Q: What surface does the binder cover on the PH domain of human oxysterol-binding protein-related protein 9?

Target: ASIMEGPLSKWTNVMKGWQYRWFVLDYNAGLLSYYTSKDKMMRGSRRGCVRLRGAVIGIDDEDDSTFTITVDQKTFHFQARDADEREKWIHALEETIL

Starting minibinder: NASPAEKRARLRRLAYQRRRMLAATAASGLSEEARSNLTIAANLWFNIKVKRLARTGKVPEGKKMEREVAFFRRTIRILQAVQRAQ

A model of the two together, with the target as the first chain:
């Protein structure tokens, strides 16, 4: 595989809350794309993306499954399955930003 | 629970760390875009901690504070390395 992919929950708003998304990290493009499902990813029907150039990752030791990405003056909130999955995503994101 | 005086002291410690994060950002030599993102992240960090202080009376102390501040600084170092490689 060219990069990393898998599920995360993404905060949308107070009405919808955390929403499951399928994420695809493209190291070469520096882009984190997300789809409403893996099936949508297979069909190329992208829900959105996050440009990682200049991105700032944030954590909170009191909530070890969550992290943030701040870029283009916006903050995206994510929740992994557990702390181990969060660490995998953070490491992959940092490698992509470098 | 923390007294009002203790809460004020804890708020001052949070504010001090926010100022240090912003100072490190300003001194980083990074682009305006990168510095804007770092500023937003530092303010988010501060707002989360202030809300938790108000709710619970607690702030990160010792190693927890050190880890969170170190993580912010690591992000600056990553962006600096990217800039140098360009």
């Amino acid at each position: 595989a060219s990069i990393m992919e898998g599920p995360l929950s993404k905060w949308t708003n107070v009405m919808k809350g955390w929403q499951y998304r399928w994420f695809v990290l493209d190291y070469n493009a520096g882009l984190l794309s997300y789809y409403t499902s893996k099936d949508k990813m297979m069909r190329g029907s992208r829900r959105g993306c996050v440009r990682l150039r200049g991105a700032v990752i944030g954590i909170d030791d009191e909530d070890d499954s969550t992290f943030t990405i701040t870029v283009d003056q916006k903050t995206f909130h994510f929740q992994a399955r557990d702390a181990d999955e969060r660490e995998k995503w953070i490491h992959a994101l940092e490698e992509t930003i470098l | 629970n923390a007294s009002p005086a203790e809460k004020r002291a804890r708020l001052r410690r949070l504010a001090y760390q926010r100022r240090r994060m912003l100072a490190a950002t300003a001194a980083s030599g990074l682009s305006e875009e990168a510095r804007s993102n770092l500023t937003i992240a530092a303010n988010l960090w501060f707002n989360i901690k202030v809300k938790r202080l108000a709710r619970t009376g607690k702030v990160p102390e010792g190693k927890k504070m050190e880890r969170e501040v170190a993580f912010f600084r690591r992000t600056i170092r990553i962006l600096q390395a990217v800039q140098r490689a360009q």

A: Its second and third helices cover the target's strands around Val56 and Thr70, an acidic loop from Asp60 to Asp63, and a helix bearing Ile90, Glu94 and Leu98. All structures and outcomes here are computed, with no experimental testing.

Q: Each step alters the incumbent, the best binder so far. Binder Ile40 rests against target Thr70 and Gln73. What does Ile40 to Ser do?

A: It ranks lower. Serine only grazes Thr70, and binder Asn37 loses its hydrogen bond to Gln73's backbone. Isoleucine's bulk probably steadies this patch.

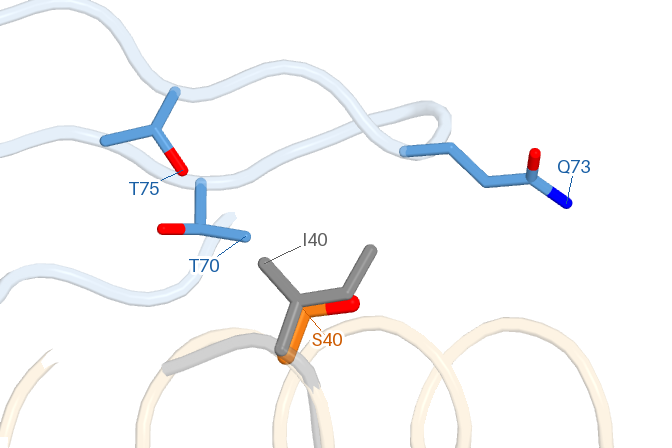
Ile40 to Ser near target Thr70 and Gln73, with the old side chain gray, the new orange and target residues blue. Only one of the repeated predictions is pictured each time, with dashes for its possible hydrogen bonds; the text follows the consensus of the predictions, so the two can differ.

Q: What about Ile40 to Leu with Ala41 to Lys, where the alanine touches target Val56?

A: The pair is expected to reduce affinity greatly, and no reliable pose emerges. Lysine may crowd that hydrophobic spot, but neither replacement is isolated.

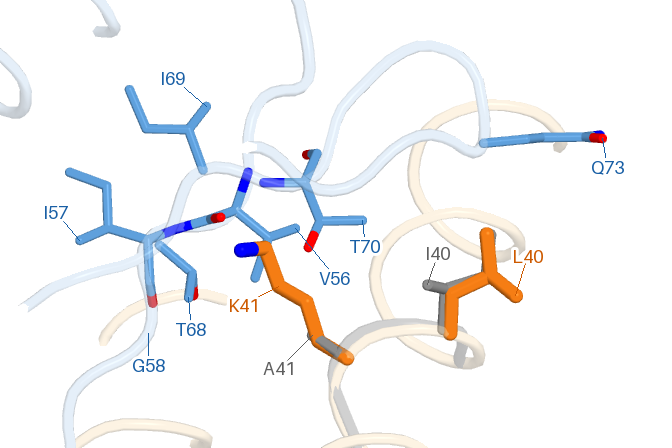
Ile40 to Leu and Ala41 to Lys, overlaid on the incumbent's pose near target Val56, Thr70 and Gln73.

Q: Phe71 covers target Ile57, Gly58, Ile59 and Ile90, while Arg74 pairs with target Glu94. Phe71 to Tyr with Arg74 to Glu?

A: This is computed to be very unfavorable, leaving the pose uncertain. Charge repulsion from Glu94, a buried hydroxyl, or both could be responsible.

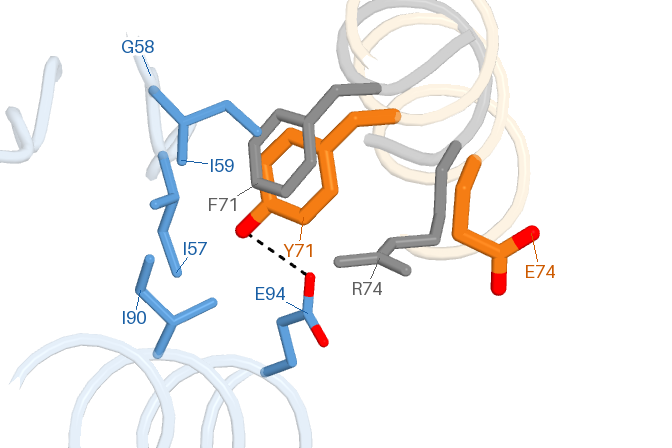
Phe71 to Tyr and Arg74 to Glu near target Ile57, Ile59, Ile90 and Glu94.

Q: Met65 has no lasting target contact. Glu68 hydrogen-bonds to target Asp61's backbone, close to the negative charges of Asp60 and Asp61. Met65 to Ala with Glu68 to Ser?

A: That ranks higher and becomes the incumbent. Serine hydrogen-bonds to Asp61, which alanine brushes. Binder Lys49 and Arg52 gain salt bridges to the acidic loop, though Arg67 loses its own. Reduced repulsion may help, but the credit cannot be divided.

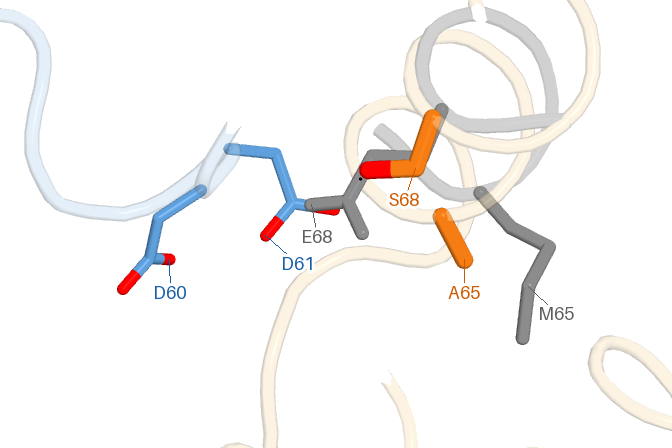
Met65 to Ala and Glu68 to Ser near target Asp60 and Asp61.

Q: Lys64 now just reaches target Asp61. How does Lys64 to Met fare?

A: It ranks about level and is not kept. Methionine lies against Asp61 and Glu62, suggesting that positive charge is dispensable here.

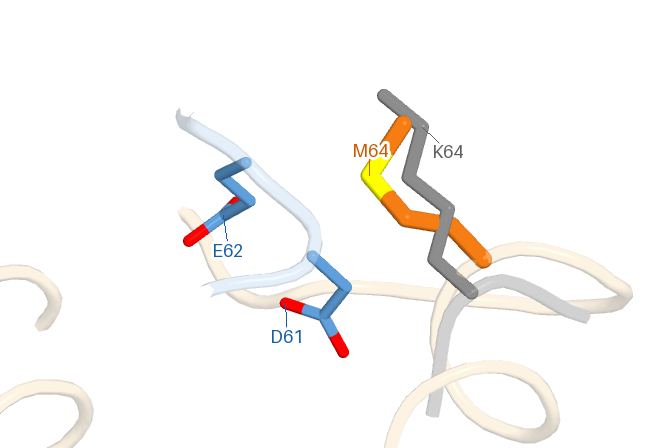
Lys64 to Met near target Asp61 and Glu62.

Q: And Ile48 to Arg, where isoleucine skims target Asp60?

A: It is computed to be unfavorable. Arginine contacts Asp60 and forms a salt bridge, so the contacts do not explain the loss.

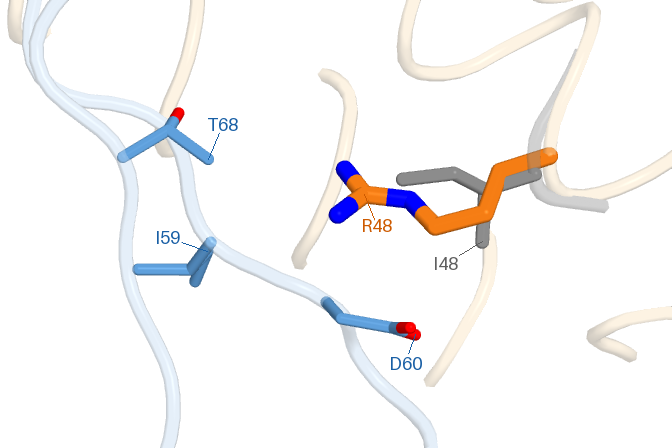
Ile48 to Arg near target Ile59, Asp60 and Thr68.

Q: Binder Thr75 touches target Val56 and hydrogen-bonds to Ile57's backbone. Thr75 to Gln?

A: This is expected to enhance affinity and joins the incumbent. Glutamine keeps those contacts, packs against Ile57 and hydrogen-bonds to target Glu94. Its longer reach probably lets it link strand and helix.

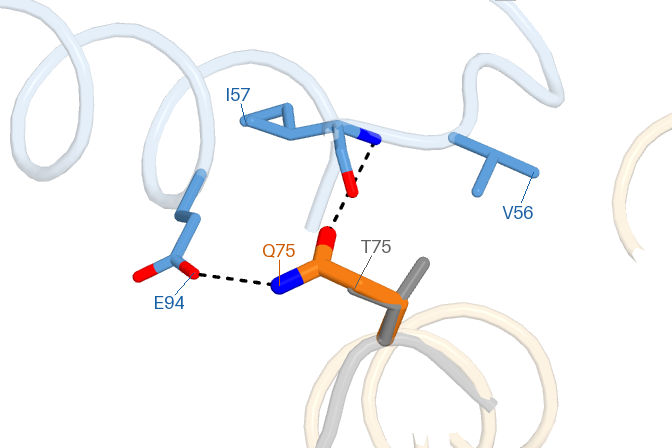
Thr75 to Gln near target Val56, Ile57 and Glu94.

Q: Ile78 nestles against target Glu94, Ile97 and Leu98, and Ile40 against Thr70 and Gln73. Ile78 to Tyr with Ile40 to Ser?

A: The design ranks far lower. Serine again loses Gln73, and tyrosine loses Ile97. Serine alone cost less earlier, so the ring may also fit poorly.

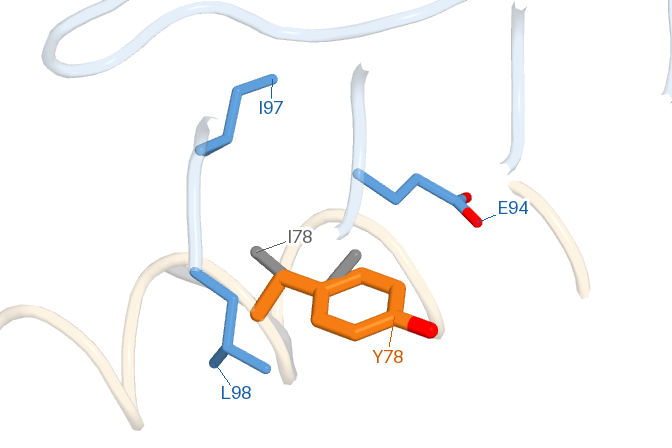
Ile78 to Tyr near target Glu94, Ile97 and Leu98.

Q: Ser68 bonds to target Asp61, and Phe71 covers the isoleucine patch. Ser68 to Glu with Phe71 to His?

A: Predicted affinity is essentially unchanged, so the incumbent stays. Histidine gives up Gly58 and Ile90 but hydrogen-bonds to Ile57's backbone, perhaps compensating. Glutamate regains Asp61's backbone, and the loop's salt bridges rearrange.

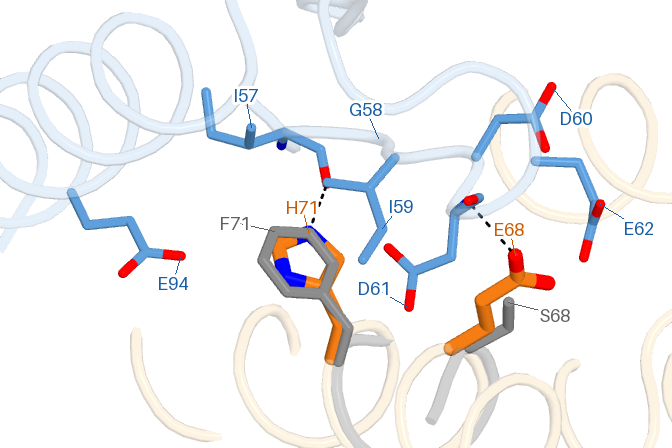
Ser68 to Glu and Phe71 to His near target Ile57, Ile59, Asp60 and Asp61.

Q: Glu33 sits near target Asp72, also negative. What about Glu33 to Gln with Phe71 to Arg on that same isoleucine patch?

A: Together they are computed to be strongly unfavorable. Glutamine hydrogen-bonds to Asp72, but arginine retains only Ile59 and approaches the positive target Arg86. Arginine seems the likelier cause, though it is not isolated.

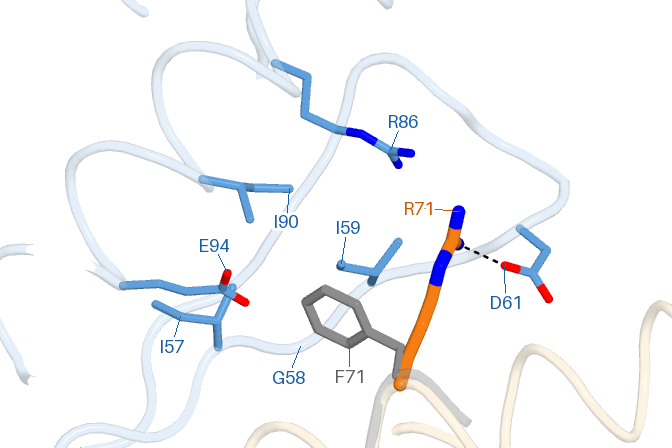
Phe71 to Arg near target Ile57, Ile59, Arg86 and Ile90.

Q: Ser36 grazes target Gln73, Leu44 touches target Thr68, Thr75 and His77, and Lys64 and Ser68 meet target Asp61. What follows from Ser36 to Arg, Leu44 to Val, Lys64 to Tyr and Ser68 to Glu?

A: The combination ranks higher and is the new incumbent. Arginine leans on Gln73, valine keeps only Thr75, tyrosine covers Asp61 and Glu62, and glutamate packs against Ile59 and Asp61, bonding to the latter's backbone. Broader loop coverage may help. Glutamate's return also cautions against crediting the earlier gain to charge removal.

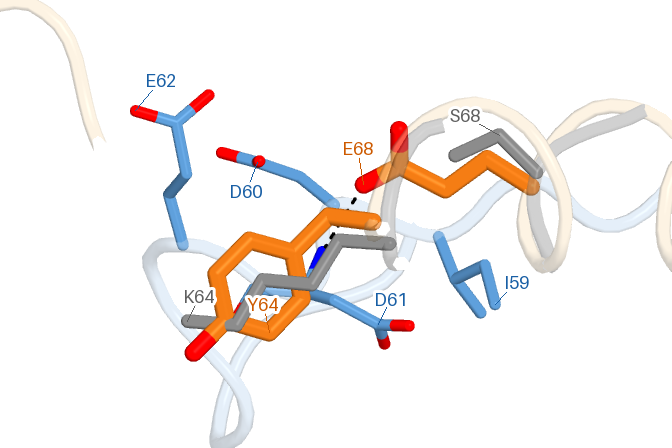
Lys64 to Tyr and Ser68 to Glu near target Ile59, Asp60, Asp61 and Glu62.

Q: Leu38 lies against target Val56. Leu38 to Arg?

A: A large reduction in affinity is expected, with no dependable pose. A charged side chain probably suits this hydrophobic contact badly.

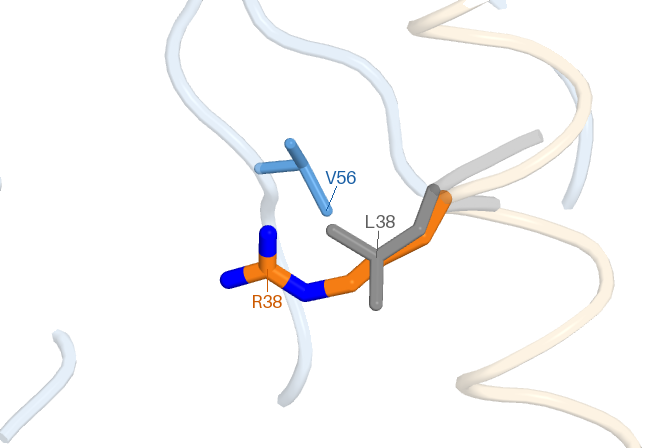
Leu38 to Arg, overlaid on the incumbent's pose near target Val56.

Q: Asn37 touches target Val71 and hydrogen-bonds to Gln73's backbone. Asn37 to His?

A: It ranks lower. Histidine keeps Val71 but bonds to the backbone of Gly54 and Asp72 instead. The ring may nudge the binder, since its distant Arg10 and Tyr64 lose acidic-loop contacts.

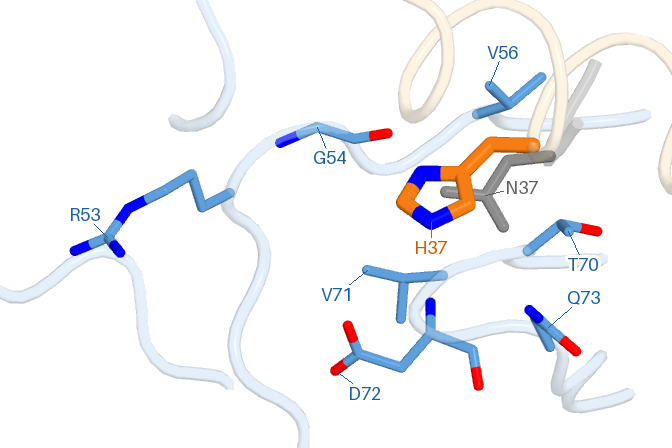
Asn37 to His near target Gly54, Val71, Asp72 and Gln73.

Q: Gln75 links target Ile57 and Glu94, and Leu79 rests on target Gly54. Gln75 to His with Leu79 to Ile?

A: This step ranks much lower. Histidine still packs against Val56 and Ile57 but loses the hydrogen bonds, while isoleucine leaves Gly54 and merely brushes Ala55 and Val56. Either loss could matter.

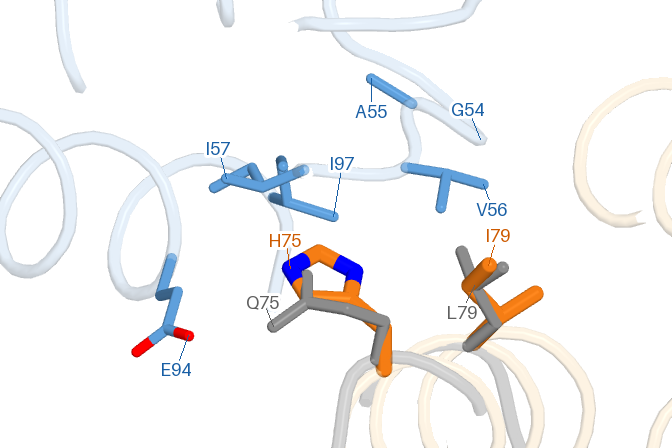
Gln75 to His and Leu79 to Ile near target Gly54, Val56, Ile57 and Glu94.

Q: Asn37 bonds to target Gln73, Val44 touches target Thr75, Ile78 meets the target helix, and Ala81 grazes its end at Leu98. Asn37 to Pro, Val44 to His, Ile78 to His and Ala81 to Met?

A: The set is computed to be unfavorable. Binder His44 hydrogen-bonds to target His77 and methionine packs against Leu98, but His78 loses Ile97, and proline trades the backbone bond for contact with Val56 and Thr70. The losses may outweigh the gains.

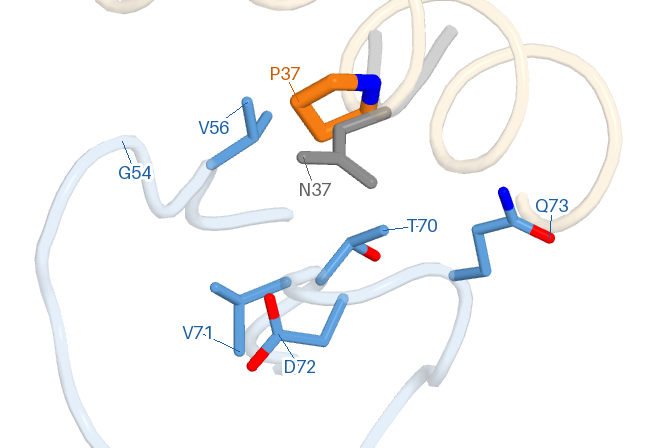
Asn37 to Pro near target Val56, Thr70, Val71 and Gln73.

Q: Arg52 forms salt bridges with target Asp60 and Glu62, and Leu79 covers target Gly54. Arg52 to Met with Leu79 to Ala?

A: These are expected to reduce affinity. Methionine touches Glu62 but cannot pair with its charge, and alanine has no stable contact. Both plausibly contribute.

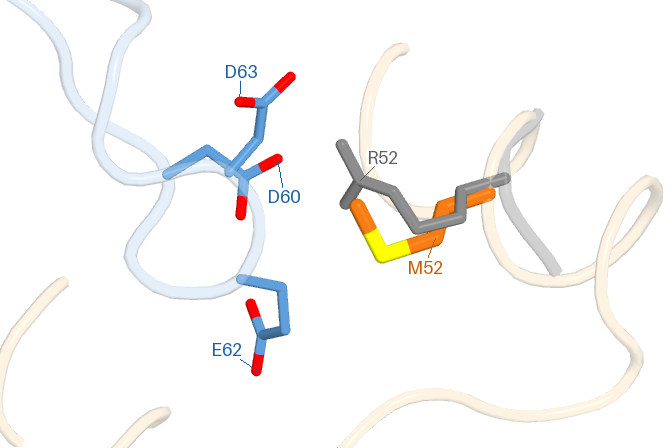
Arg52 to Met near target Asp60, Glu62 and Asp63.

Q: Arg36 leans on target Gln73. Arg36 to Ser?

A: The rank hardly moves, and arginine stays. Serine hydrogen-bonds to Gln73 instead, suggesting that arginine contributed little to the earlier combined gain.

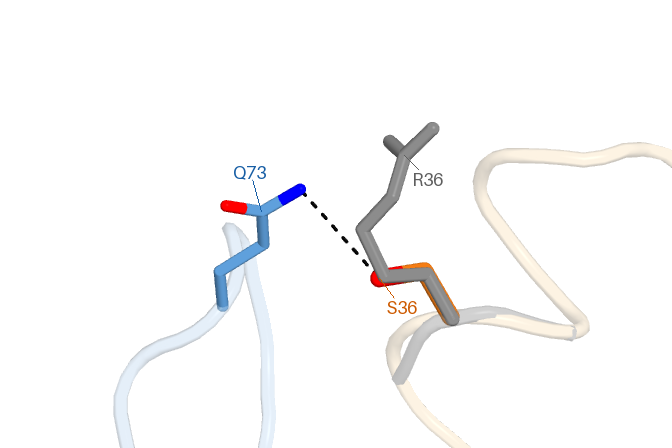
Arg36 to Ser near target Gln73.

Q: Which design is best overall?

A: The incumbent carrying Ser36 to Arg, Leu44 to Val, Lys64 to Tyr, Met65 to Ala and Thr75 to Gln. It ranks far higher than the start, with a confidently predicted interface.

Final minibinder: NASPAEKRARLRRLAYQRRRMLAATAASGLSEEARRNLTIAANVWFNIKVKRLARTGKVPEGKYAEREVAFFRRQIRILQAVQRAQ

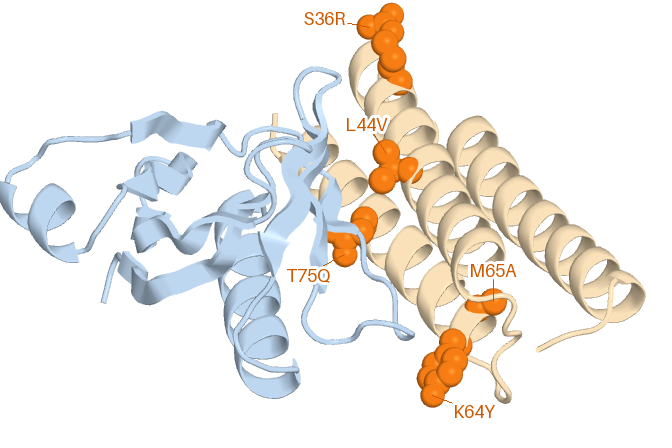
The final complex, with the target pale blue, the binder pale orange and side chains differing from the start as orange spheres.

Q: What does this target want from a binder?

A: The predictions favor hydrophobic Leu38 against target Val56, bulky Ile40 against Thr70, Asn37 bonding to Gln73's backbone, and Gln75 linking Ile57 to Glu94. Those preferences rest on single replacements.

Less certainly, they favor small Ala41, a ring such as Phe71 over the isoleucine patch, aliphatic Ile78 against the target helix, and Leu79 over Gly54. Positive Arg52 and Arg74 appear to suit the target's acidic residues. Binder positions 36, 64 and 68 seem more tolerant.

The predictions disfavor placing charges on the hydrophobic patches, shrinking Ile40, or giving up the hydrogen bonds of Asn37 and Gln75. An added salt bridge, as with Arg48, need not improve the design.